Interviewer: The target is a DUF2288 domain-containing protein from Pseudomonadota: MRQPTLEDIDRAQVNLETAQIAWRELQPYFARGATVAVKAELDLVEVAFQMSKDNRPQVAQWLERGQIGRVTDEQALAWYEADTLVWAVVARPYVLVQEEKRPT

The starting minibinder is: DLKEKIKKASEEMEEIFGIPGIKKFGEDGGFESEEEFLNIVSLMIILHLKKKGVSKELIKKFKKAFKNYFDDKEEFNKIVKEIKNN

Predicted starting complex, target first:
Amino acid sequence: MRQPTLEDIDRAQVNLETAQIAWRELQPYFARGATVAVKAELDLVEVAFQMSKDNRPQVAQWLERGQIGRVTDEQALAWYEADTLVWAVVARPYVLVQEEKRPT
Amino acid sequence: DLKEKIKKASEEMEEIFGIPGIKKFGEDGGFESEEEFLNIVSLMIILHLKKKGVSKELIKKFKKAFKNYFDDKEEFNKIVKEIKNN
Repeated sequence: MRQPTLEDIDRAQVNLETAQIAWRELQPYFARGATVAVKAELDLVEVAFQMSKDNRPQVAQWLERGQIGRVTDEQALAWYEADTLVWAVVARPYVLVQEEKRPT
Repeated sequence: DLKEKIKKASEEMEEIFGIPGIKKFGEDGGFESEEEFLNIVSLMIILHLKKKGVSKELIKKFKKAFKNYFDDKEEFNKIVKEIKNN
């Protein structure tokens, strides 16, 4: 284990716990417009951390690049019909979700 | 009074589960109802329990018990003991 940095200490003080959950279990949050999709090239935990720190410039950059965005109706339907598992983390007021990487 | 209920609940949740940030989550406020608080906090706890490998059955019991947290904590207290014994 490498020595912790100041950033490592800050991360330990916020809720960054992620777990897999069926998309169908997240429907109340989707219905409220609270679910945010995170593209595979981003680290879900990093996105949650920066949002928890209210890092507006970083979040705006991700939004502008299309790397994060609200889950669309089309995506939500596809995940619902497939009973997809997603990685999820709470970053108030949002629930960030990321599709599981494809096997192999 | 709503704020005080939420503050106490968030302190208890952080103490019971050791989830960082729940106490601050409740202290920052901004909840319009007990239901709103329970909904988002339950998801935080559920993700934590899933990460810890807590069984699906225990998580379902937690979800049911937590809905009534502010009205009657009896079932919540029972499920917390059951979770801690694992």

Designer: Every structure and binding outcome here is a computed prediction, not a measurement.

Interviewer: The first trial is K51D. Binder K51 grazes target E17, T18 and A19. Is the replacement affinity-enhancing, affinity-reducing or affinity-neutral?

Designer: Strongly affinity-reducing, by prediction. No reliable binding arrangement emerges, perhaps because aspartate repels target E17. The starting design remains the template, our running best.

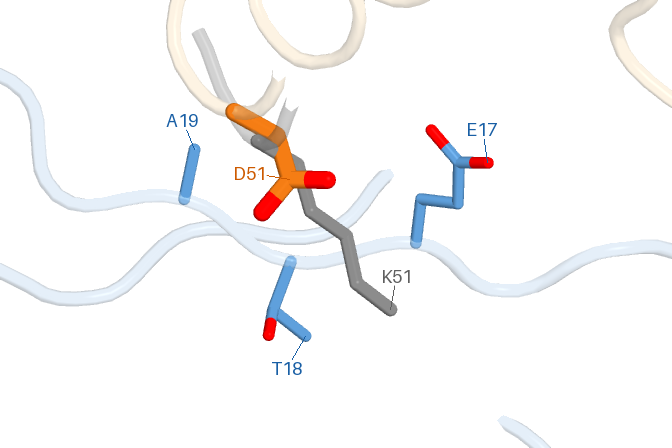
K51D, with the old side chain gray, the new one orange, and target E17, T18 and A19 blue. Dashes in these pictures mark polar contacts in a single prediction; the description keeps to bonds found in a majority of the models.

Interviewer: Does P20S/G29Y/L43F/K63R reduce affinity? Binder P20 brushes target Q13 to N15, G29 has a backbone hydrogen bond with target R92, L43 nestles against target L26, Y29, V90 and V95, and K63 pairs with target E25.

Designer: Yes, predicted affinity falls sharply. The binder cannot be placed with confidence, and this trial singles out no replacement.

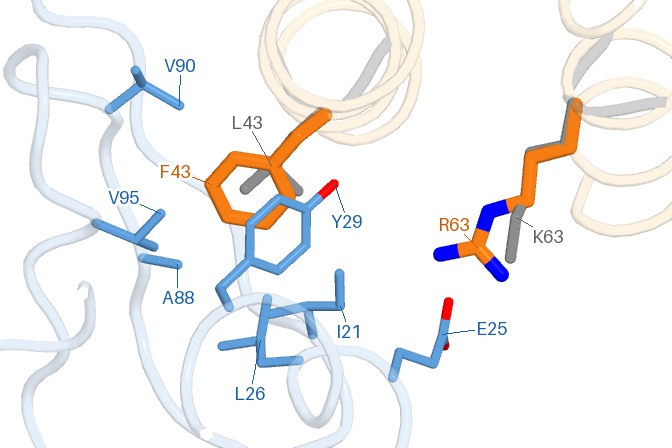
L43F/K63R laid onto the template's pose, near target E25, L26, Y29 and V90.

Interviewer: Binder I40 rests on target V90. What happens to binding with I40M?

Designer: Predicted binding increases, making this the template. M40 still meets target V90, while binder H48 stops packing against target E17. Flexible methionine may fit this hydrophobic patch better.

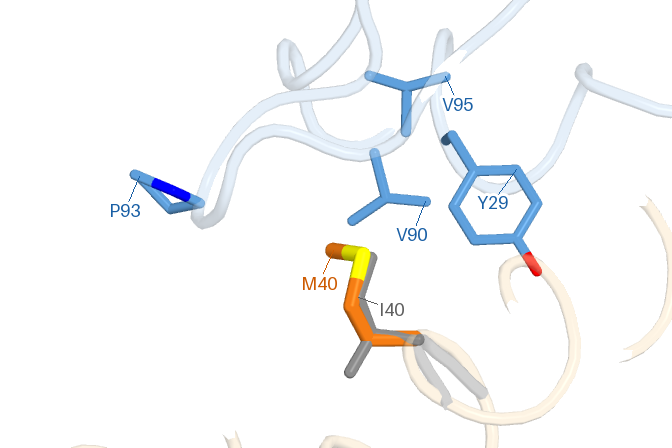
I40M beside target Y29, V90, P93 and V95.

Interviewer: Categorise I6F/N39S. Binder I6 has no lasting target contact, and N39 has a backbone hydrogen bond with target Y29.

Designer: Affinity-enhancing in the model, so both carry forward. S39 keeps that bond and adds one to target R32, while binder M40 reaches target V95. The added bond may help, though F6, still off the interface, could contribute indirectly.

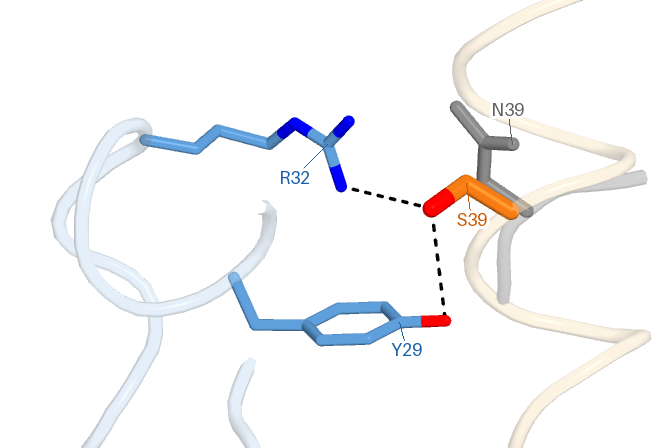
N39S beside target Y29 and R32.

Interviewer: Does E35Q/L47F reduce affinity? Binder E35 forms a salt bridge with target R32, and L47 sits against target A19, I21, A88 and V89.

Designer: Yes, computed affinity drops steeply. Neutral Q35 loses the bridge and F47 loses target V89. Either loss could matter.

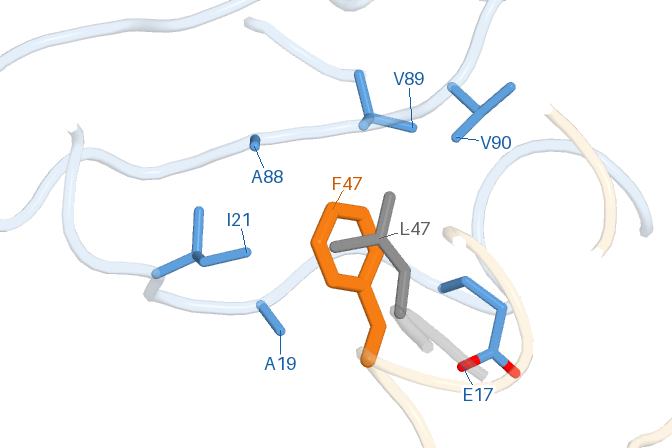
L47F among target A19, I21, A88 and V89.

Interviewer: What happens if that same leucine shrinks, with L47V?

Designer: Predicted binding decreases. V47 touches target E17, T18 and A19 but loses I21, A88 and V89, probably because it is too short. New contacts from binder K50 and K51 apparently cannot compensate.

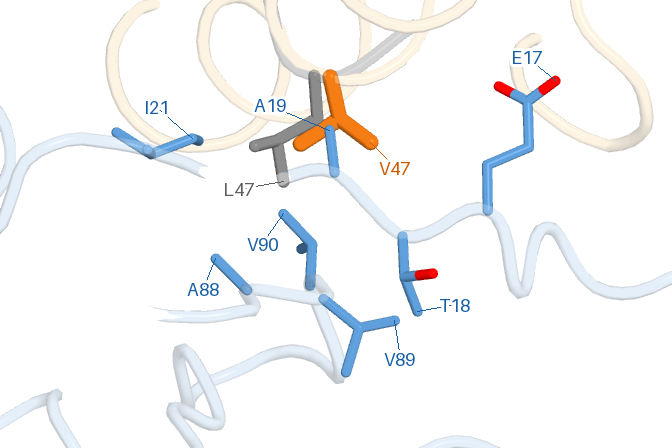
L47V near target E17, A19, I21 and V89.

Interviewer: Categorise F25W. Binder F25, in helix 2, lies against target V90 and R92, with a backbone hydrogen bond to the latter.

Designer: Affinity-neutral, as modelled, so the template stands. W25 touches both without the bond. Binder I19 gains target N15 while M40 loses target V95, so the changes may cancel.

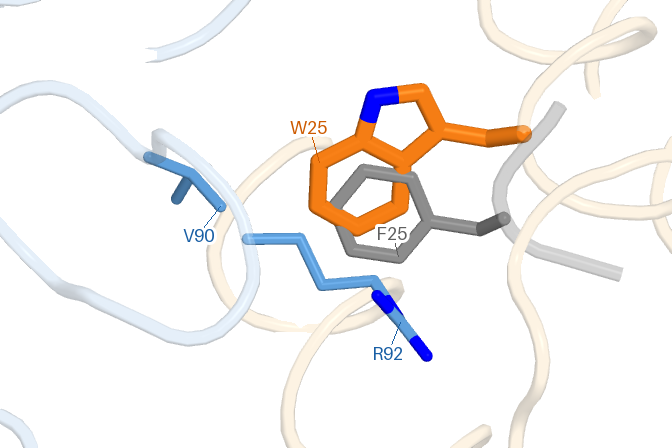
F25W beside target V90 and R92.

Interviewer: Does D28E/L43F reduce affinity? Binder D28 skims target R92, and L43 occupies the patch around target Y29 and V90.

Designer: Yes, predicted affinity decreases greatly, with no dependable pose. L43F also appeared in the second trial, which makes it a suspect.

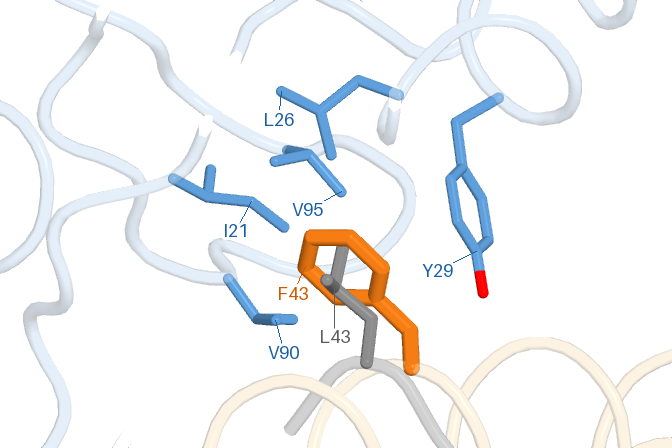
L43F among target L26, Y29, V90 and V95.

Interviewer: Binder I46 only just reaches target I21. What does I46Y do?

Designer: Modelled binding decreases. Y46 contacts target I21 and hydrogen-bonds to target E25, but binder K50 loses both partners and L47 loses target V89. The ring seems to displace useful neighbours.

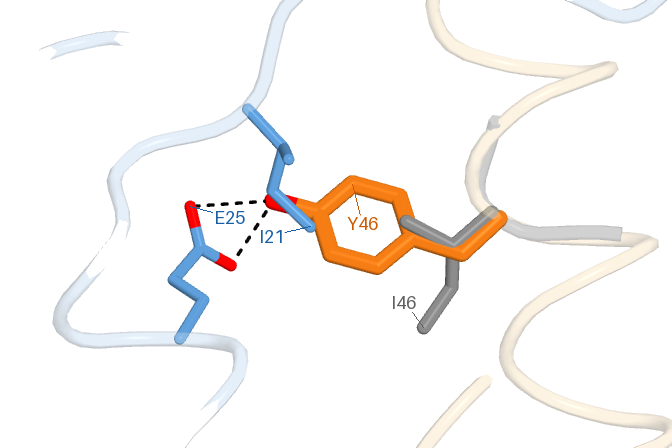
I46Y beside target I21 and E25.

Interviewer: Categorise L47F alone, replacing the leucine against target A19, I21, A88 and V89.

Designer: Affinity-reducing, by prediction. F47 keeps those partners and adds target V90, but binder M40 loses target V95 and K50 its bridge to target E25, suggesting crowding. The milder decline implies that E35Q added harm earlier.

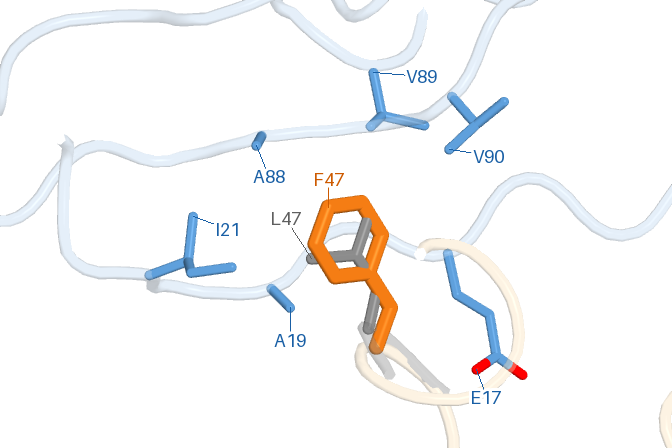
L47F among target A19, I21, A88, V89 and V90.

Interviewer: Binder P20, in a loop, now leans on target Q13. Does P20S reduce affinity?

Designer: No, predicted affinity seems steady, and the template stays. S20 brushes target A12, V14 and N15, and binder M40 loses target V95. The proline looks dispensable.

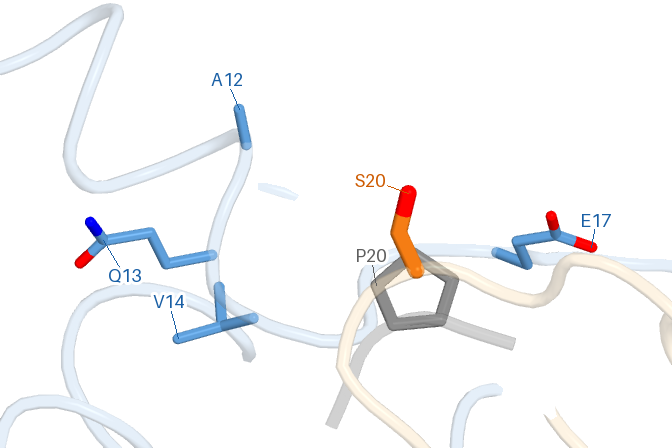
P20S near target A12, Q13 and V14.

Interviewer: What happens with L43F alone, where leucine meets target L26, Y29, V90 and V95?

Designer: Predicted binding plummets, leaving no credible pose. This replacement is enough by itself, probably because the ring is too bulky for the patch.

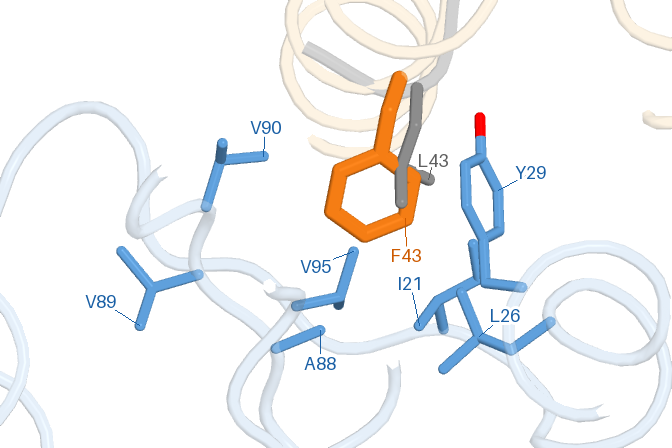
L43F surrounded by target L26, Y29, V90 and V95.

Interviewer: Categorise I19R/M44V/I46Y/K63R. Binder I19 touches target E17, M44 rests on target V90, I46 grazes target I21, and K63 bridges to target E25.

Designer: Strongly affinity-reducing in the model, and the binder shifts. R19 gains a salt bridge to target E17, while V44 and Y46 retain their partners. However, binder R63 and K50 no longer bridge to target E25, and K50 and L47 lose packing. Since I46Y alone costs less, the others probably contribute.

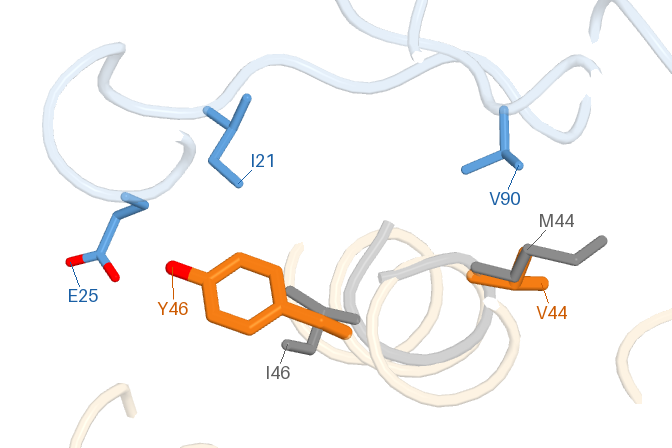
M44V/I46Y near target I21, E25 and V90.

Interviewer: Does L47R reduce affinity, at the leucine contacting target A19, I21, A88 and V89?

Designer: Yes, expected affinity falls a long way, with no trustworthy pose. Burying a long, charged side chain among hydrophobic residues is probably costly.

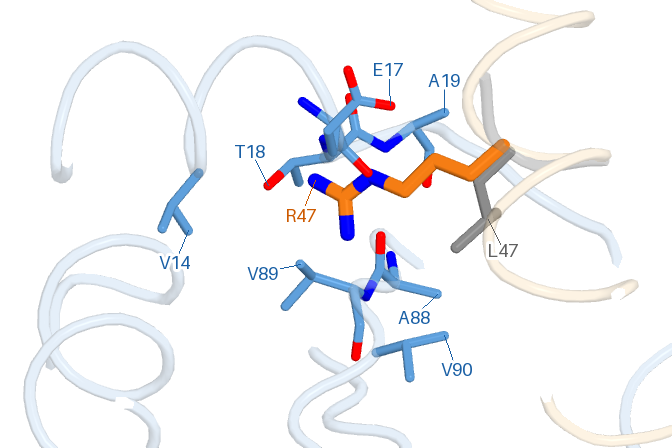
L47R laid onto the template's pose, near target A19, A88 and V89.

Interviewer: What happens with K24Q/S39F/L43V/L47Y? Binder K24 skims target R92, S39 bonds to target Y29 and R32, and the leucines fill their hydrophobic patches.

Designer: Computed binding decreases severely, and the binder's placement is uncertain. Three interface positions change together, so the blame cannot be divided.

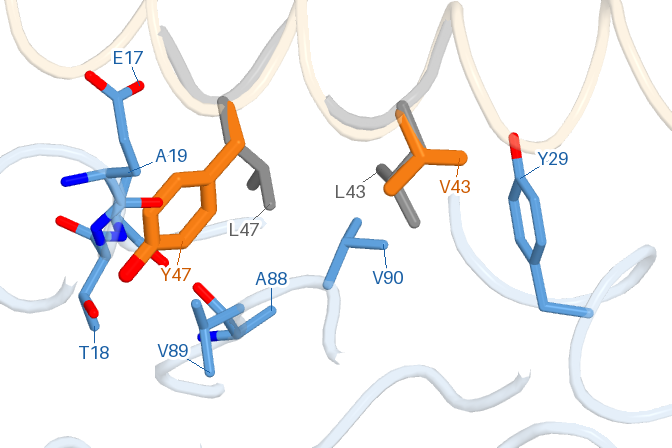
L43V/L47Y laid onto the template's pose, near target A19, Y29, A88 and V90.

Interviewer: Categorise K24R/L47V, changing that light contact with target R92 and the leucine against target A19, I21, A88 and V89.

Designer: Strongly affinity-reducing, as predicted, without a convincing pose. It fares worse than L47V alone, so K24R seems to add harm here, though the contacts don't explain how.

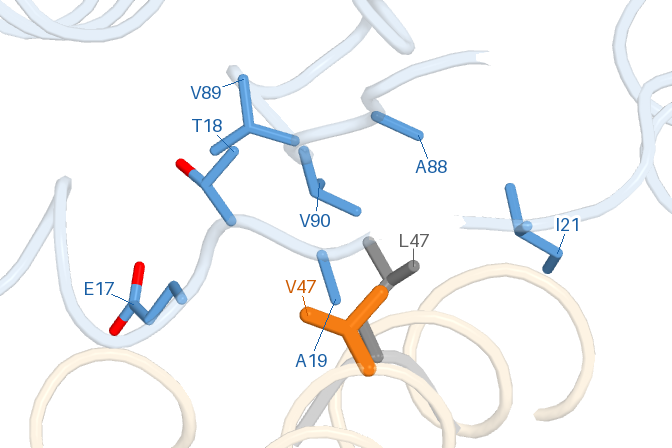
L47V near target A19, I21, A88 and V89.

Interviewer: Binder H48 hydrogen-bonds to target E17. Does H48F reduce affinity?

Designer: No, predicted affinity increases, and this becomes the template. F48 gives up the bond and only brushes target L16, while binder K51 gains packing against target N15. The benefit may come from neighbours settling differently.

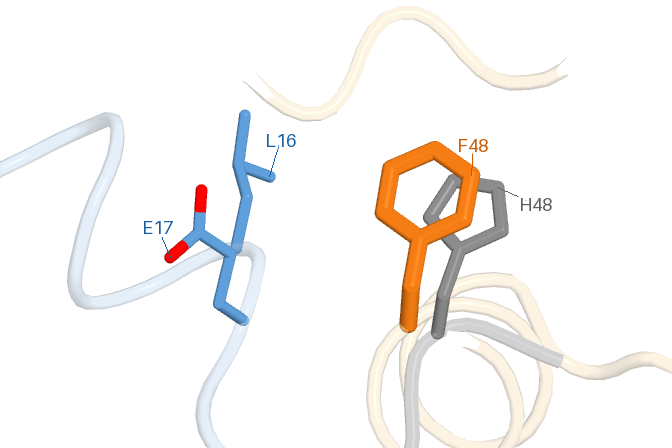
H48F beside target L16 and E17.

Interviewer: Binder G29, in a loop, has its backbone bond with target R92. What does G29E do?

Designer: Modelled binding stays put, as does the template. E29 makes no lasting contact, suggesting the bond is expendable.

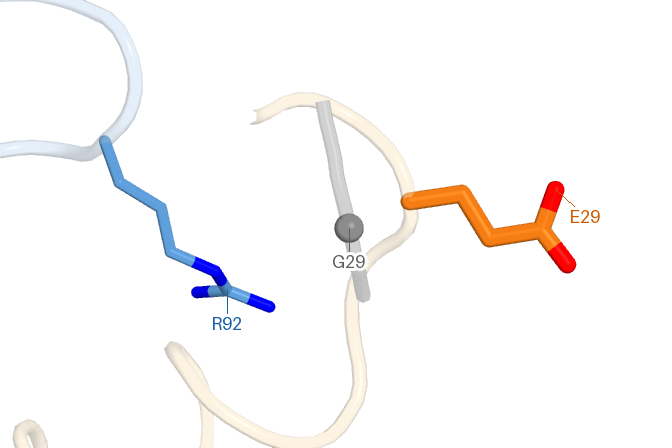
G29E near target R92.

Interviewer: Categorise D1S/G29E/I46V/K51S. Binder D1 and I46 lack stable target contacts, and G29 bonds to target R92. Binder K51 touches target N15 and L16 and hydrogen-bonds to the target backbone at N15 and T18.

Designer: Affinity-enhancing, by prediction, so all four are kept. S51 touches target L16 and bonds to its backbone, while S1, E29 and V46 make no persistent contact. Binder K50 gains target A19, and F25 loses target V90. Serine may suit that stretch of backbone, but no replacement can take sole credit.

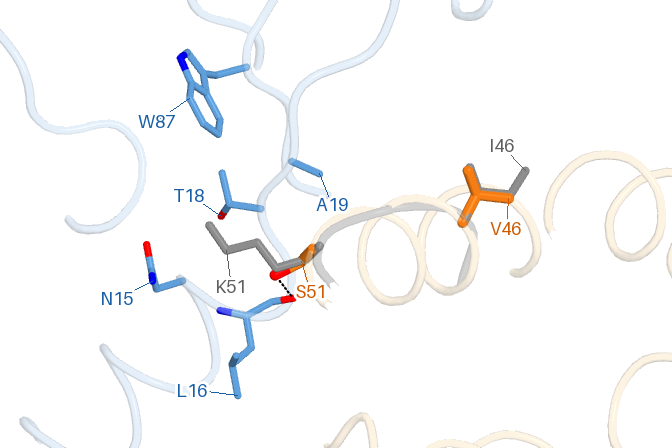
I46V/K51S near target N15, L16, T18 and A19.

Interviewer: Which design is best overall?

Designer: That one, carrying D1S/I6F/G29E/N39S/I40M/I46V/H48F/K51S. Its interface is confidently modelled, and its predicted binding is far better than the start's: SLKEKFKKASEEMEEIFGIPGIKKFGEDEGFESEEEFLSMVSLMIVLFLKSKGVSKELIKKFKKAFKNYFDDKEEFNKIVKEIKNN

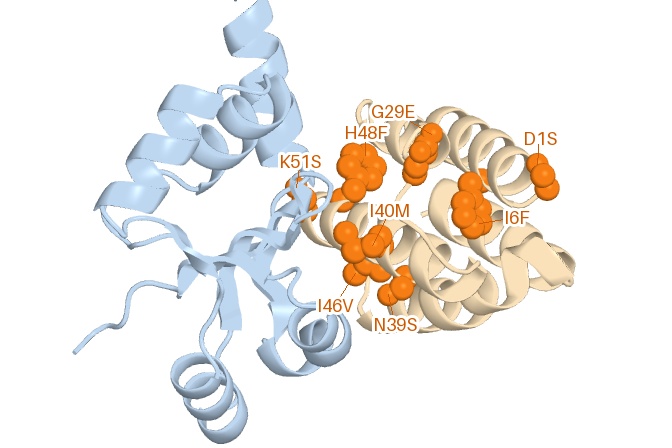
The final complex, with the target pale blue, the binder pale orange and side chains that differ from the start as orange spheres.

Interviewer: What does this target want from a binder?

Designer: The predictions favor a closely fitted hydrophobic face on binder helix 3. L43 meets target L26, Y29, V90 and V95, and L47 meets target A19, I21, A88 and V89. Methionines at binder 40 and 44 extend that face, and phenylalanine is preferred to histidine at 48.

Around it, they favor small hydrogen-bonding residues, with binder S39 facing target Y29 and R32 and S51 facing target L16, although neither serine is tested alone. Complementary charges complete the modelled rim, pairing binder K63 with target E25 and binder D28 with target R92. Binder positions 20, 25 and 29 tolerate the single replacements tried.

On the binder, the predictions disfavor phenylalanine at 43, smaller, aromatic or positively charged residues at 47, tyrosine at 46 and aspartate at 51. An added contact seems to be a poor trade when it costs neighbouring residues theirs.